The target, tRNA 5-carboxymethoxyuridine methyltransferase: MARQLDEQIVGRYPVGQRLRVLDVGMGQGTQALRLARAGHQVTGLERDATMVAAARESLSAEPEGIRDRMRIIEGDGRDTGVHFLPGSFDVVLCHGVLMYVEEPDPLLAGLARMLAPGGLLSLLVRNGDALAMRPGLAADWADALGAFDTTAYRNRLGLDVRADRLGALTATLAGIGAPLQAWYGVRVFTDTAGDEAEVPDDIETLLACEERAGRTDPYRGVAALLHLCGVRG

The starting design, an 85-residue helical minibinder: MTLEEAERIIEVYAEILGEDDWWYELMKILPKAKLSAKAGTFDKALYKELKQEAKDLAELAGMSKLLTDAALAYIKLTYEESRRQ

A model of the two together, with the target as the first chain:
Amino acid sequence: MARQLDEQIVGRYPVGQRLRVLDVGMGQGTQALRLARAGHQVTGLERDATMVAAARESLSAEPEGIRDRMRIIEGDGRDTGVHFLPGSFDVVLCHGVLMYVEEPDPLLAGLARMLAPGGLLSLLVRNGDALAMRPGLAADWADALGAFDTTAYRNRLGLDVRADRLGALTATLAGIGAPLQAWYGVRVFTDTAGDEAEVPDDIETLLACEERAGRTDPYRGVAALLHLCGVRG
Amino acid sequence: MTLEEAERIIEVYAEILGEDDWWYELMKILPKAKLSAKAGTFDKALYKELKQEAKDLAELAGMSKLLTDAALAYIKLTYEESRRQ
Repeated sequence: MARQLDEQIVGRYPVGQRLRVLDVGMGQGTQALRLARAGHQVTGLERDATMVAAARESLSAEPEGIRDRMRIIEGDGRDTGVHFLPGSFDVVLCHGVLMYVEEPDPLLAGLARMLAPGGLLSLLVRNGDALAMRPGLAADWADALGAFDTTAYRNRLGLDVRADRLGALTATLAGIGAPLQAWYGVRVFTDTAGDEAEVPDDIETLLACEERAGRTDPYRGVAALLHLCGVRG
Repeated sequence: MTLEEAERIIEVYAEILGEDDWWYELMKILPKAKLSAKAGTFDKALYKELKQEAKDLAELAGMSKLLTDAALAYIKLTYEESRRQ
């Protein structure tokens, strides 16, 4: 996913240009910190206090130049307008957030408003068109059969989660003024990776396979996750 | 498995293989180890608690063996390193 994001940034902005990045649902800040190290001005929004504390600790270990490029805000991703002026960002990330949001469309509209014209929206969502793949490959046939009929369910941790279908998100992104420009599959082969994975050499070959499959039809269509990149008009 | 190797595997799942619905729960456990080690509060009782939480999550969520081993190694090696300081 990170290389997919970098590909989209390089395709839209001159090399070396410092961008204003908003990371909605930044978690412990791994992606946000990577972008700050690359020279970008990054603001992270995260509602979980433990994640915020971990992100601040990671940032505190960085050189002053990097620390000065990253701002961490404890807050809800549904409230971007409370924290920021419209058009304030060149790139907005929202990775692994929509799974937990009952009404994604208002959140997505808010994200589009945070973008400057020509700005990039990056989403990572659970692929609602491929929910049967995980249980099917695990030989959980009843679960696999049921998975064709819904994009929402209670997971094994007791959380209500939702997935999104590419077609529906394409229409939503067009309607909010950030039409889809590119999309990728994420975890095509590794969603159910078993005990056979070998330490580090197998990891590099595995990553190369996943990166190739994530950009290649038909493989990307059955990925566990979708990475969607929209651009504000 | 070294701490560096464990961190790399966890980073691979976070950055390249993507997040899953159990990932957020795992990320509540691992930062506690890191933060407690930094604060000097990562005692043996907390180590056993976090280790058990990670094992319970791995069984419940069906985490891959590779990720499970990396998470447990991370907790263990972070604890051991904190005791040397």

The site combined hydrophobic patches with charged residues. Binder helix 1 lay against target Ile203 and Leu207, and the following loop approached target Arg187. Helix 2 ran from target Tyr100 and Leu157 to Met51, Ala54 and Glu57, while helices 3 and 4 touched target loops around Leu157 and Val199.

All structures and changes in binding described here were predicted, and none was measured. Each candidate was made from, and compared with, the best design so far, called the baseline. Substitutions always refer to the binder.

## Candidate 1: p.Leu35Glu + p.Leu57His

Predicted affinity fell with p.Leu35Glu + p.Leu57His. Binder Leu35 in helix 2 had rested on target Ala53, Ala54 and Glu57, and binder Leu57 in helix 3 on target Leu157. The candidate could not be placed reliably. Charge repulsion or lost hydrophobic packing may have contributed, but neither substitution was tested alone.

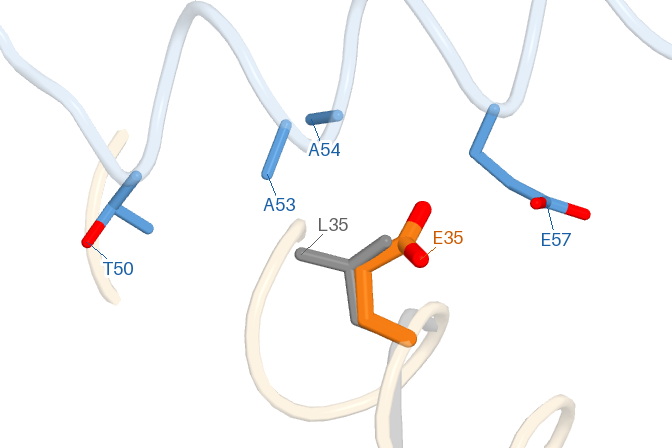
Substitution p.Leu35Glu laid onto the baseline pose, with the old side chain gray, the new one orange, and target Thr50, Ala53, Ala54 and Glu57 blue. Throughout, dashed lines are the polar contacts of just the one model drawn; the description keeps to bonds found in a majority of the models.

## Candidate 2: p.Asp21His + p.Leu57Phe

The pair p.Asp21His + p.Leu57Phe left predicted binding about level. In helix 2, binder Asp21 had hydrogen-bonded to target Tyr100 and Tyr153 and paired with Arg134, whereas histidine simply leaned on Tyr100. Binder Phe57, still hydrophobic, retained the contact with target Leu157.

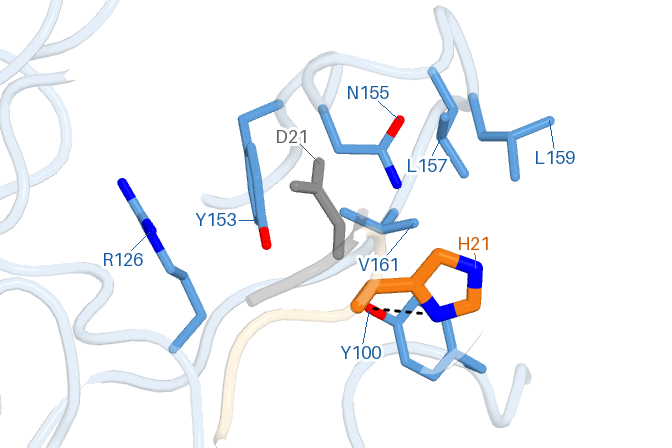
Substitution p.Asp21His among target Tyr100, Tyr153, Asn155 and Leu157.

## Candidate 3: p.Glu19Val + p.Asp21Tyr

Together, p.Glu19Val + p.Asp21Tyr were computed to be unfavorable. Binder Glu19, in the first loop, had only grazed target residues such as Leu124 and Arg187, while binder Asp21 had formed a salt bridge with target Arg134. No dependable arrangement emerged. Removing both carboxylates near these arginines possibly spoiled the charge match.

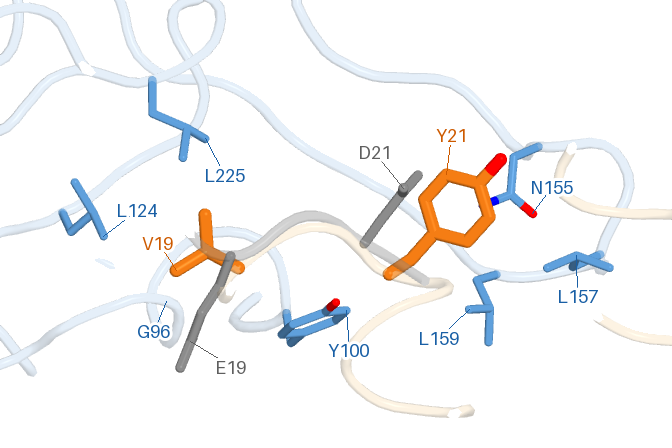
Substitutions p.Glu19Val + p.Asp21Tyr with target Tyr100, Leu124, Asn155 and Leu225.

## Candidate 4: p.Asp20Trp + p.Trp22Ile

Modelled binding hardly changed with p.Asp20Trp + p.Trp22Ile. Binder loop position 20 exchanged salt bridges to target Arg134 and Arg187 for packing against Gly96 and Met99. Binder Ile22 in helix 2 met target Arg156, and the binder shifted. The new packing may have offset the lost charge pairing.

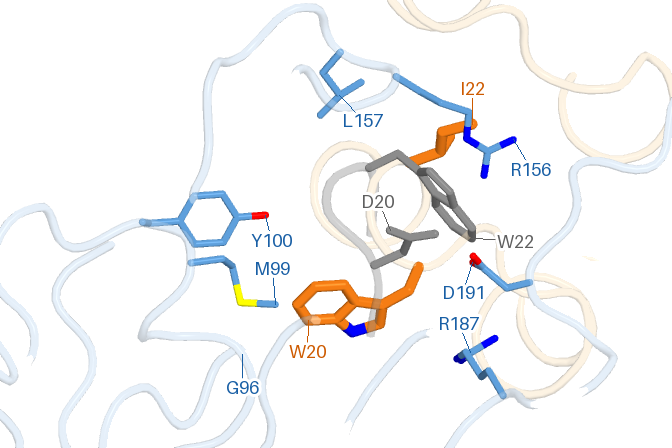
Substitutions p.Asp20Trp + p.Trp22Ile with target Gly96, Met99, Arg156 and Arg187.

## Candidate 5: p.Lys38Phe + p.Ser64Ala

Neither a predicted gain nor a loss followed p.Lys38Phe + p.Ser64Ala. In helix 2, binder Phe38 still touched target Glu57 but could not form lysine's salt bridge. Binder loop residue Ala64 reached target Glu196, and as the binder moved, helix 1 lost contacts with target Glu204 and Leu207.

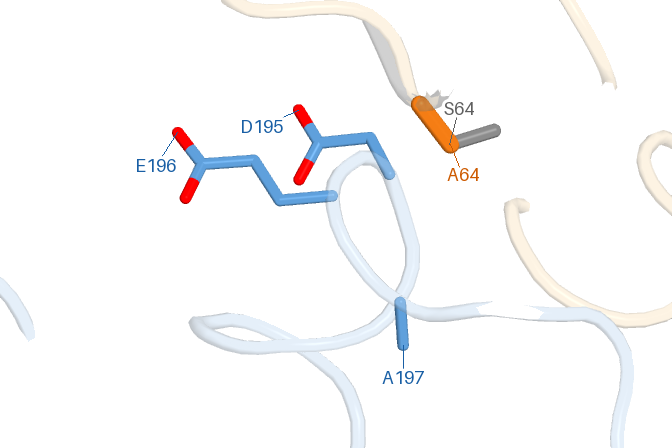
Substitution p.Ser64Ala near target Asp195, Glu196 and Ala197, with the old binder laid onto the new pose.

## Candidate 6: p.Glu25Phe

On its own, p.Glu25Phe was computed to be roughly neutral. Both glutamate and phenylalanine at this helix 2 position lay against target Leu157, so an aromatic ring apparently added little to the existing packing.

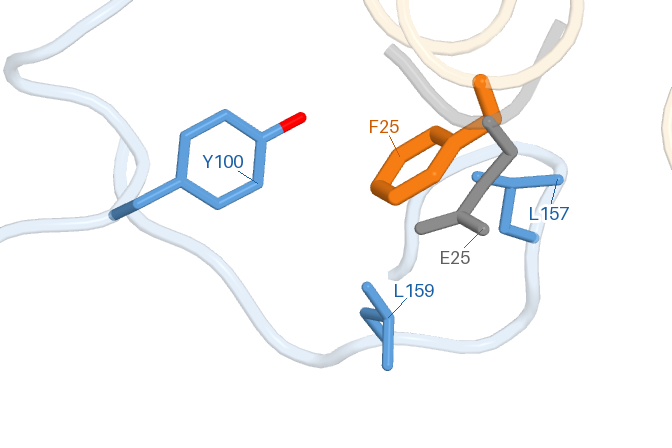
Substitution p.Glu25Phe beside target Tyr100, Leu157 and Leu159.

## Candidate 7: p.Glu25Lys

The modelled interaction got weaker with p.Glu25Lys. The binder's placement became uncertain, leaving the fate of its contact with target Leu157 unknown. Since acidic and aromatic side chains were both tolerated here, the positive charge was a plausible cause, perhaps because of the site's arginines.

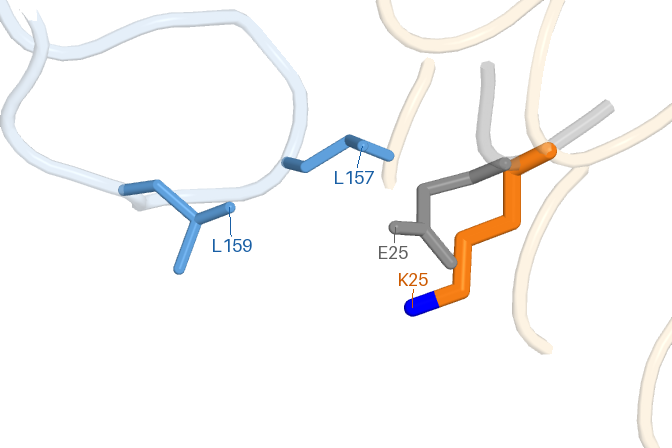
Substitution p.Glu25Lys beside target Leu157 and Leu159.

## Candidate 8: p.Leu66Lys

Predicted affinity rose with p.Leu66Lys, and this candidate replaced the starting design as the baseline. In helix 4, leucine had touched target Val199, whereas lysine only brushed Glu198. The binder repositioned: its Val12 and Ile16 left target Leu207 and met Val199, while binder Glu15 took up target Leu207. The benefit may have come from this rearrangement, or from placing a positive charge beside an acidic loop.

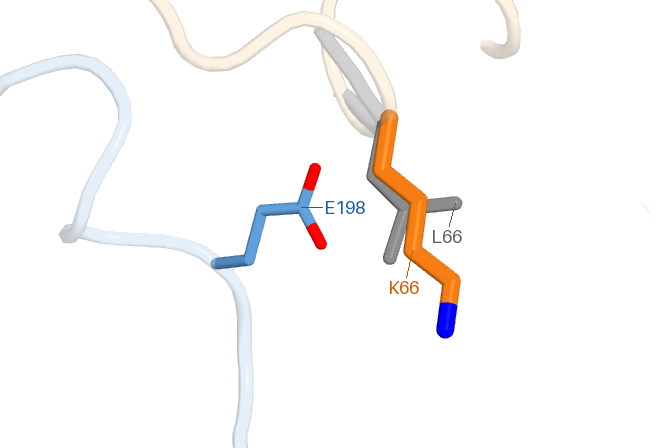
Substitution p.Leu66Lys near target Glu198, with the old binder laid onto the new pose.

## Candidate 9: p.Val12Asn + p.Asp20Glu

The combination p.Val12Asn + p.Asp20Glu brought a predicted gain, and both were carried forward. Binder Asn12 in helix 1 stayed against target Ile203 and hydrogen-bonded to the backbone of Asp201. Binder Glu20, longer than aspartate, kept the salt bridge to target Arg187 and also reached Arg126 and Arg134. Either substitution, or both, could have been responsible.

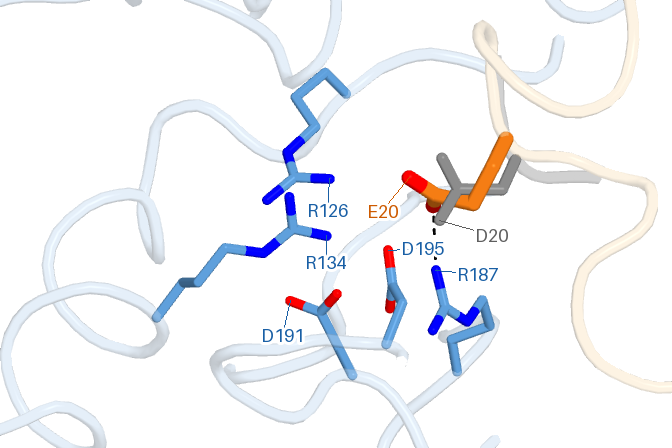
Substitution p.Asp20Glu among target Arg126, Arg134, Arg187, Asp191 and Asp195.

## Candidate 10: p.Ile16Glu + p.Lys32His

With p.Ile16Glu + p.Lys32His, predicted affinity fell sharply. Binder Ile16 in helix 1 had nestled among target Thr190, Val199, Leu206 and Leu207, and binder Lys32 in helix 2 had touched target Thr50. No trustworthy complex was obtained. Burying a carboxylate among nonpolar groups is costly, which made position 16 the likelier, though unproven, cause.

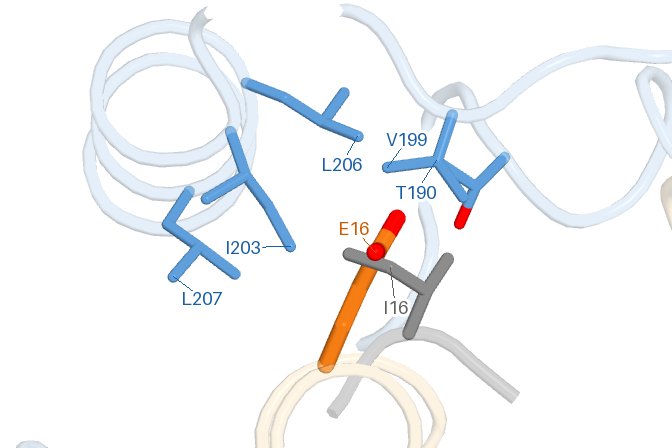
Substitution p.Ile16Glu among target Thr190, Val199, Ile203, Leu206 and Leu207.

## Candidate 11: p.Tyr24Ile + p.Lys65Arg

The pair p.Tyr24Ile + p.Lys65Arg produced a predicted loss. Binder Tyr24 in helix 2 had hydrogen-bonded to target Glu46 and rested on Met51. Isoleucine, shorter and without a hydroxyl, scarcely reached that methionine. Binder position 65 in helix 4 had little contact before or after, so the missing tyrosine seemed the more probable explanation.

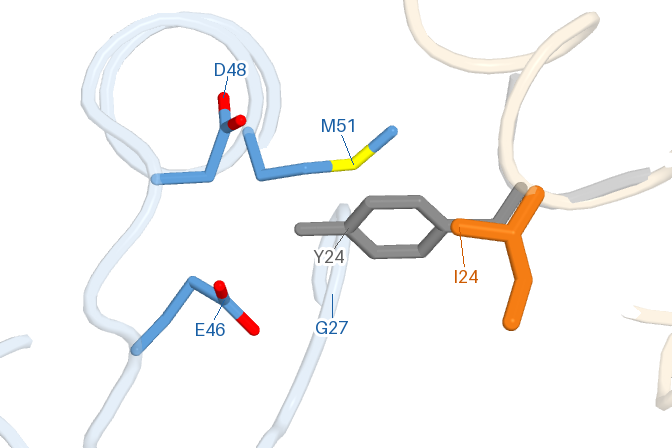
Substitution p.Tyr24Ile with target Gly27, Glu46, Asp48 and Met51.

## Candidate 12: p.Asn12His + p.Lys28Tyr

Introducing p.Asn12His + p.Lys28Tyr made the modelled interaction much weaker. Binder Asn12 had bonded to the backbone of target Asp201, and binder Lys28 in helix 2 had paired with target Asp48. Tyrosine could not supply that salt bridge, but the new geometry was unresolved and the two effects could not be separated.

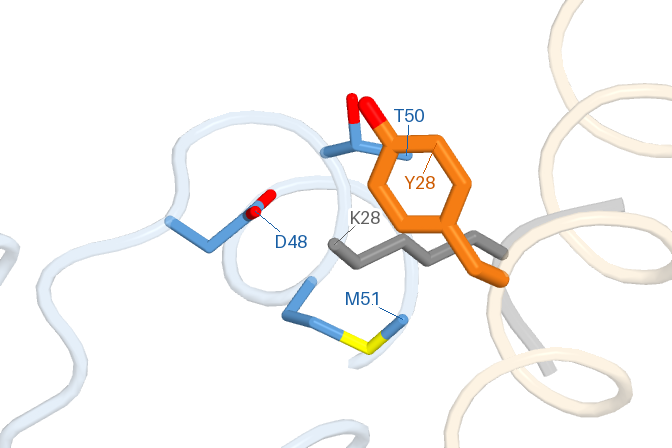
Substitution p.Lys28Tyr with target Asp48, Thr50 and Met51.

## Candidate 13: p.Leu17Tyr + p.Pro31Asn

With p.Leu17Tyr + p.Pro31Asn came a large predicted gain, and both entered the baseline. In helix 1, binder Tyr17 lay against target Arg187, which leucine had only skimmed. Binder Asn31 kept proline's contact with target Ala54 and added a hydrogen bond to Gln28, although binder Glu20 lost its bridge to target Arg134. Aromatic rings pack well on arginine, and removing proline may have steadied helix 2, but the credit could not be divided.

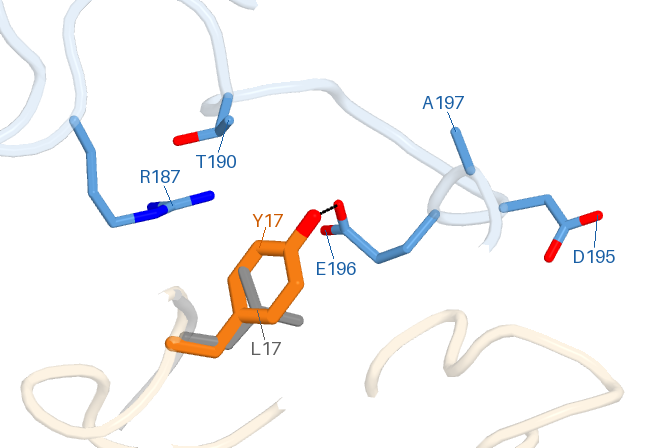
Substitution p.Leu17Tyr near target Arg187, Thr190 and Asp195.

## Candidate 14: p.Asn12Met + p.Glu20Trp

After p.Asn12Met + p.Glu20Trp, predicted affinity stayed about the same, and the baseline stood. Binder position 12 moved from target Ile203 to Val199. Binder Trp20 gave up the salt bridge but spread across target Arg126, Arg187, Asp191, Ala224 and Leu225. Binder Glu19 now paired with target Arg187, possibly compensating.

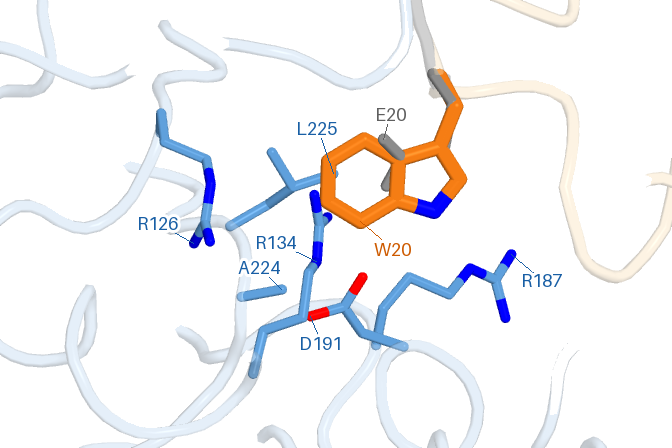
Substitution p.Glu20Trp among target Arg126, Arg187, Asp191, Ala224 and Leu225.

## Candidate 15: p.Gly62His

The substitution p.Gly62His made no clear difference to computed binding. Like glycine, histidine in this binder loop only skirted target Gly194 and Asp195. Neighboring binder Ala61 gained contact with target Arg156, apparently too little to matter.

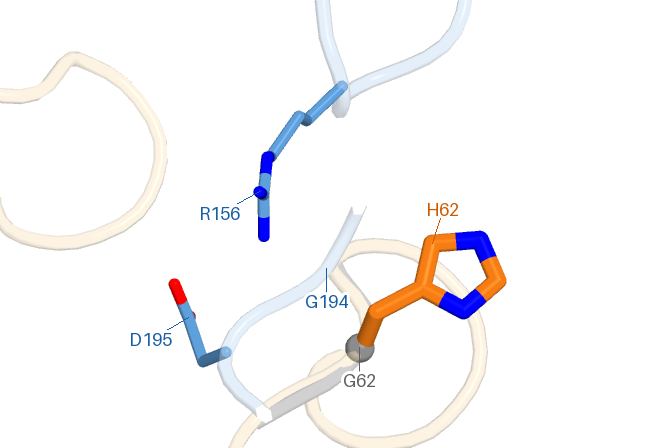
Substitution p.Gly62His near target Arg156, Gly194 and Asp195.

## Candidate 16: p.Lys34Arg + p.Tyr74Phe

With p.Lys34Arg + p.Tyr74Phe, the modelled interaction held steady. Binder Arg34 in helix 2 formed a salt bridge with target Glu57, where lysine had made no lasting contact. Binder position 74 in helix 4 engaged the target in neither form. The contacts did not explain why the added bridge brought no benefit.

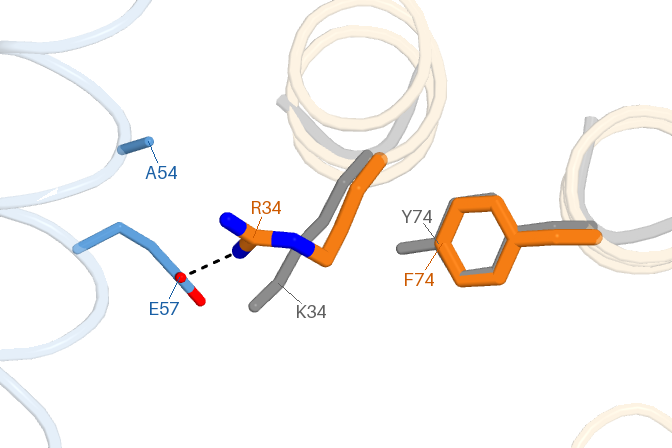
Substitutions p.Lys34Arg + p.Tyr74Phe with target Ala54 and Glu57.

## The resulting design

Candidate 13 was the best overall, with predicted binding far stronger than at the start. It carried p.Val12Asn + p.Leu17Tyr + p.Asp20Glu + p.Pro31Asn + p.Leu66Lys.

Its sequence: MTLEEAERIIENYAEIYGEEDWWYELMKILNKAKLSAKAGTFDKALYKELKQEAKDLAELAGMSKKLTDAALAYIKLTYEESRRQ

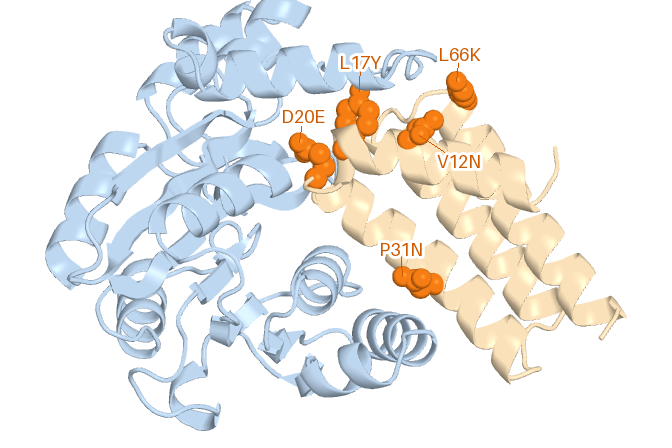
The whole final complex, with the target pale blue, the binder pale orange and side chains that differ from the start as orange spheres.

## What the predictions favored

In helix 1, the predictions favored hydrophobic binder Ile16 against target Val199, Leu206 and Leu207, and aromatic binder Tyr17 on target Arg187. They also suggested keeping an acid in the following loop to pair with that arginine, although binder position 20 itself accepted tryptophan.

Along helix 2, the favored design matched binder Tyr24 to target Glu46 and Met51, positive binder Lys28 to target Asp48, hydrogen-bonding binder Asn31 to target Gln28, and nonpolar binder Leu35 to target Ala53 and Ala54. In helix 4, lysine was preferred to leucine at binder position 66, where it ultimately touched target Glu198 and bonded to the backbone of Val199.

The predictions argued against lysine at binder position 25. Less directly, because those substitutions came in pairs, they discouraged acids at binder positions 16 and 35, the loss of binder Tyr24 or Lys28, and the joint removal of the acids at 19 and 21. Extra bulk or another salt bridge at the edge of the interface offered no predicted advantage.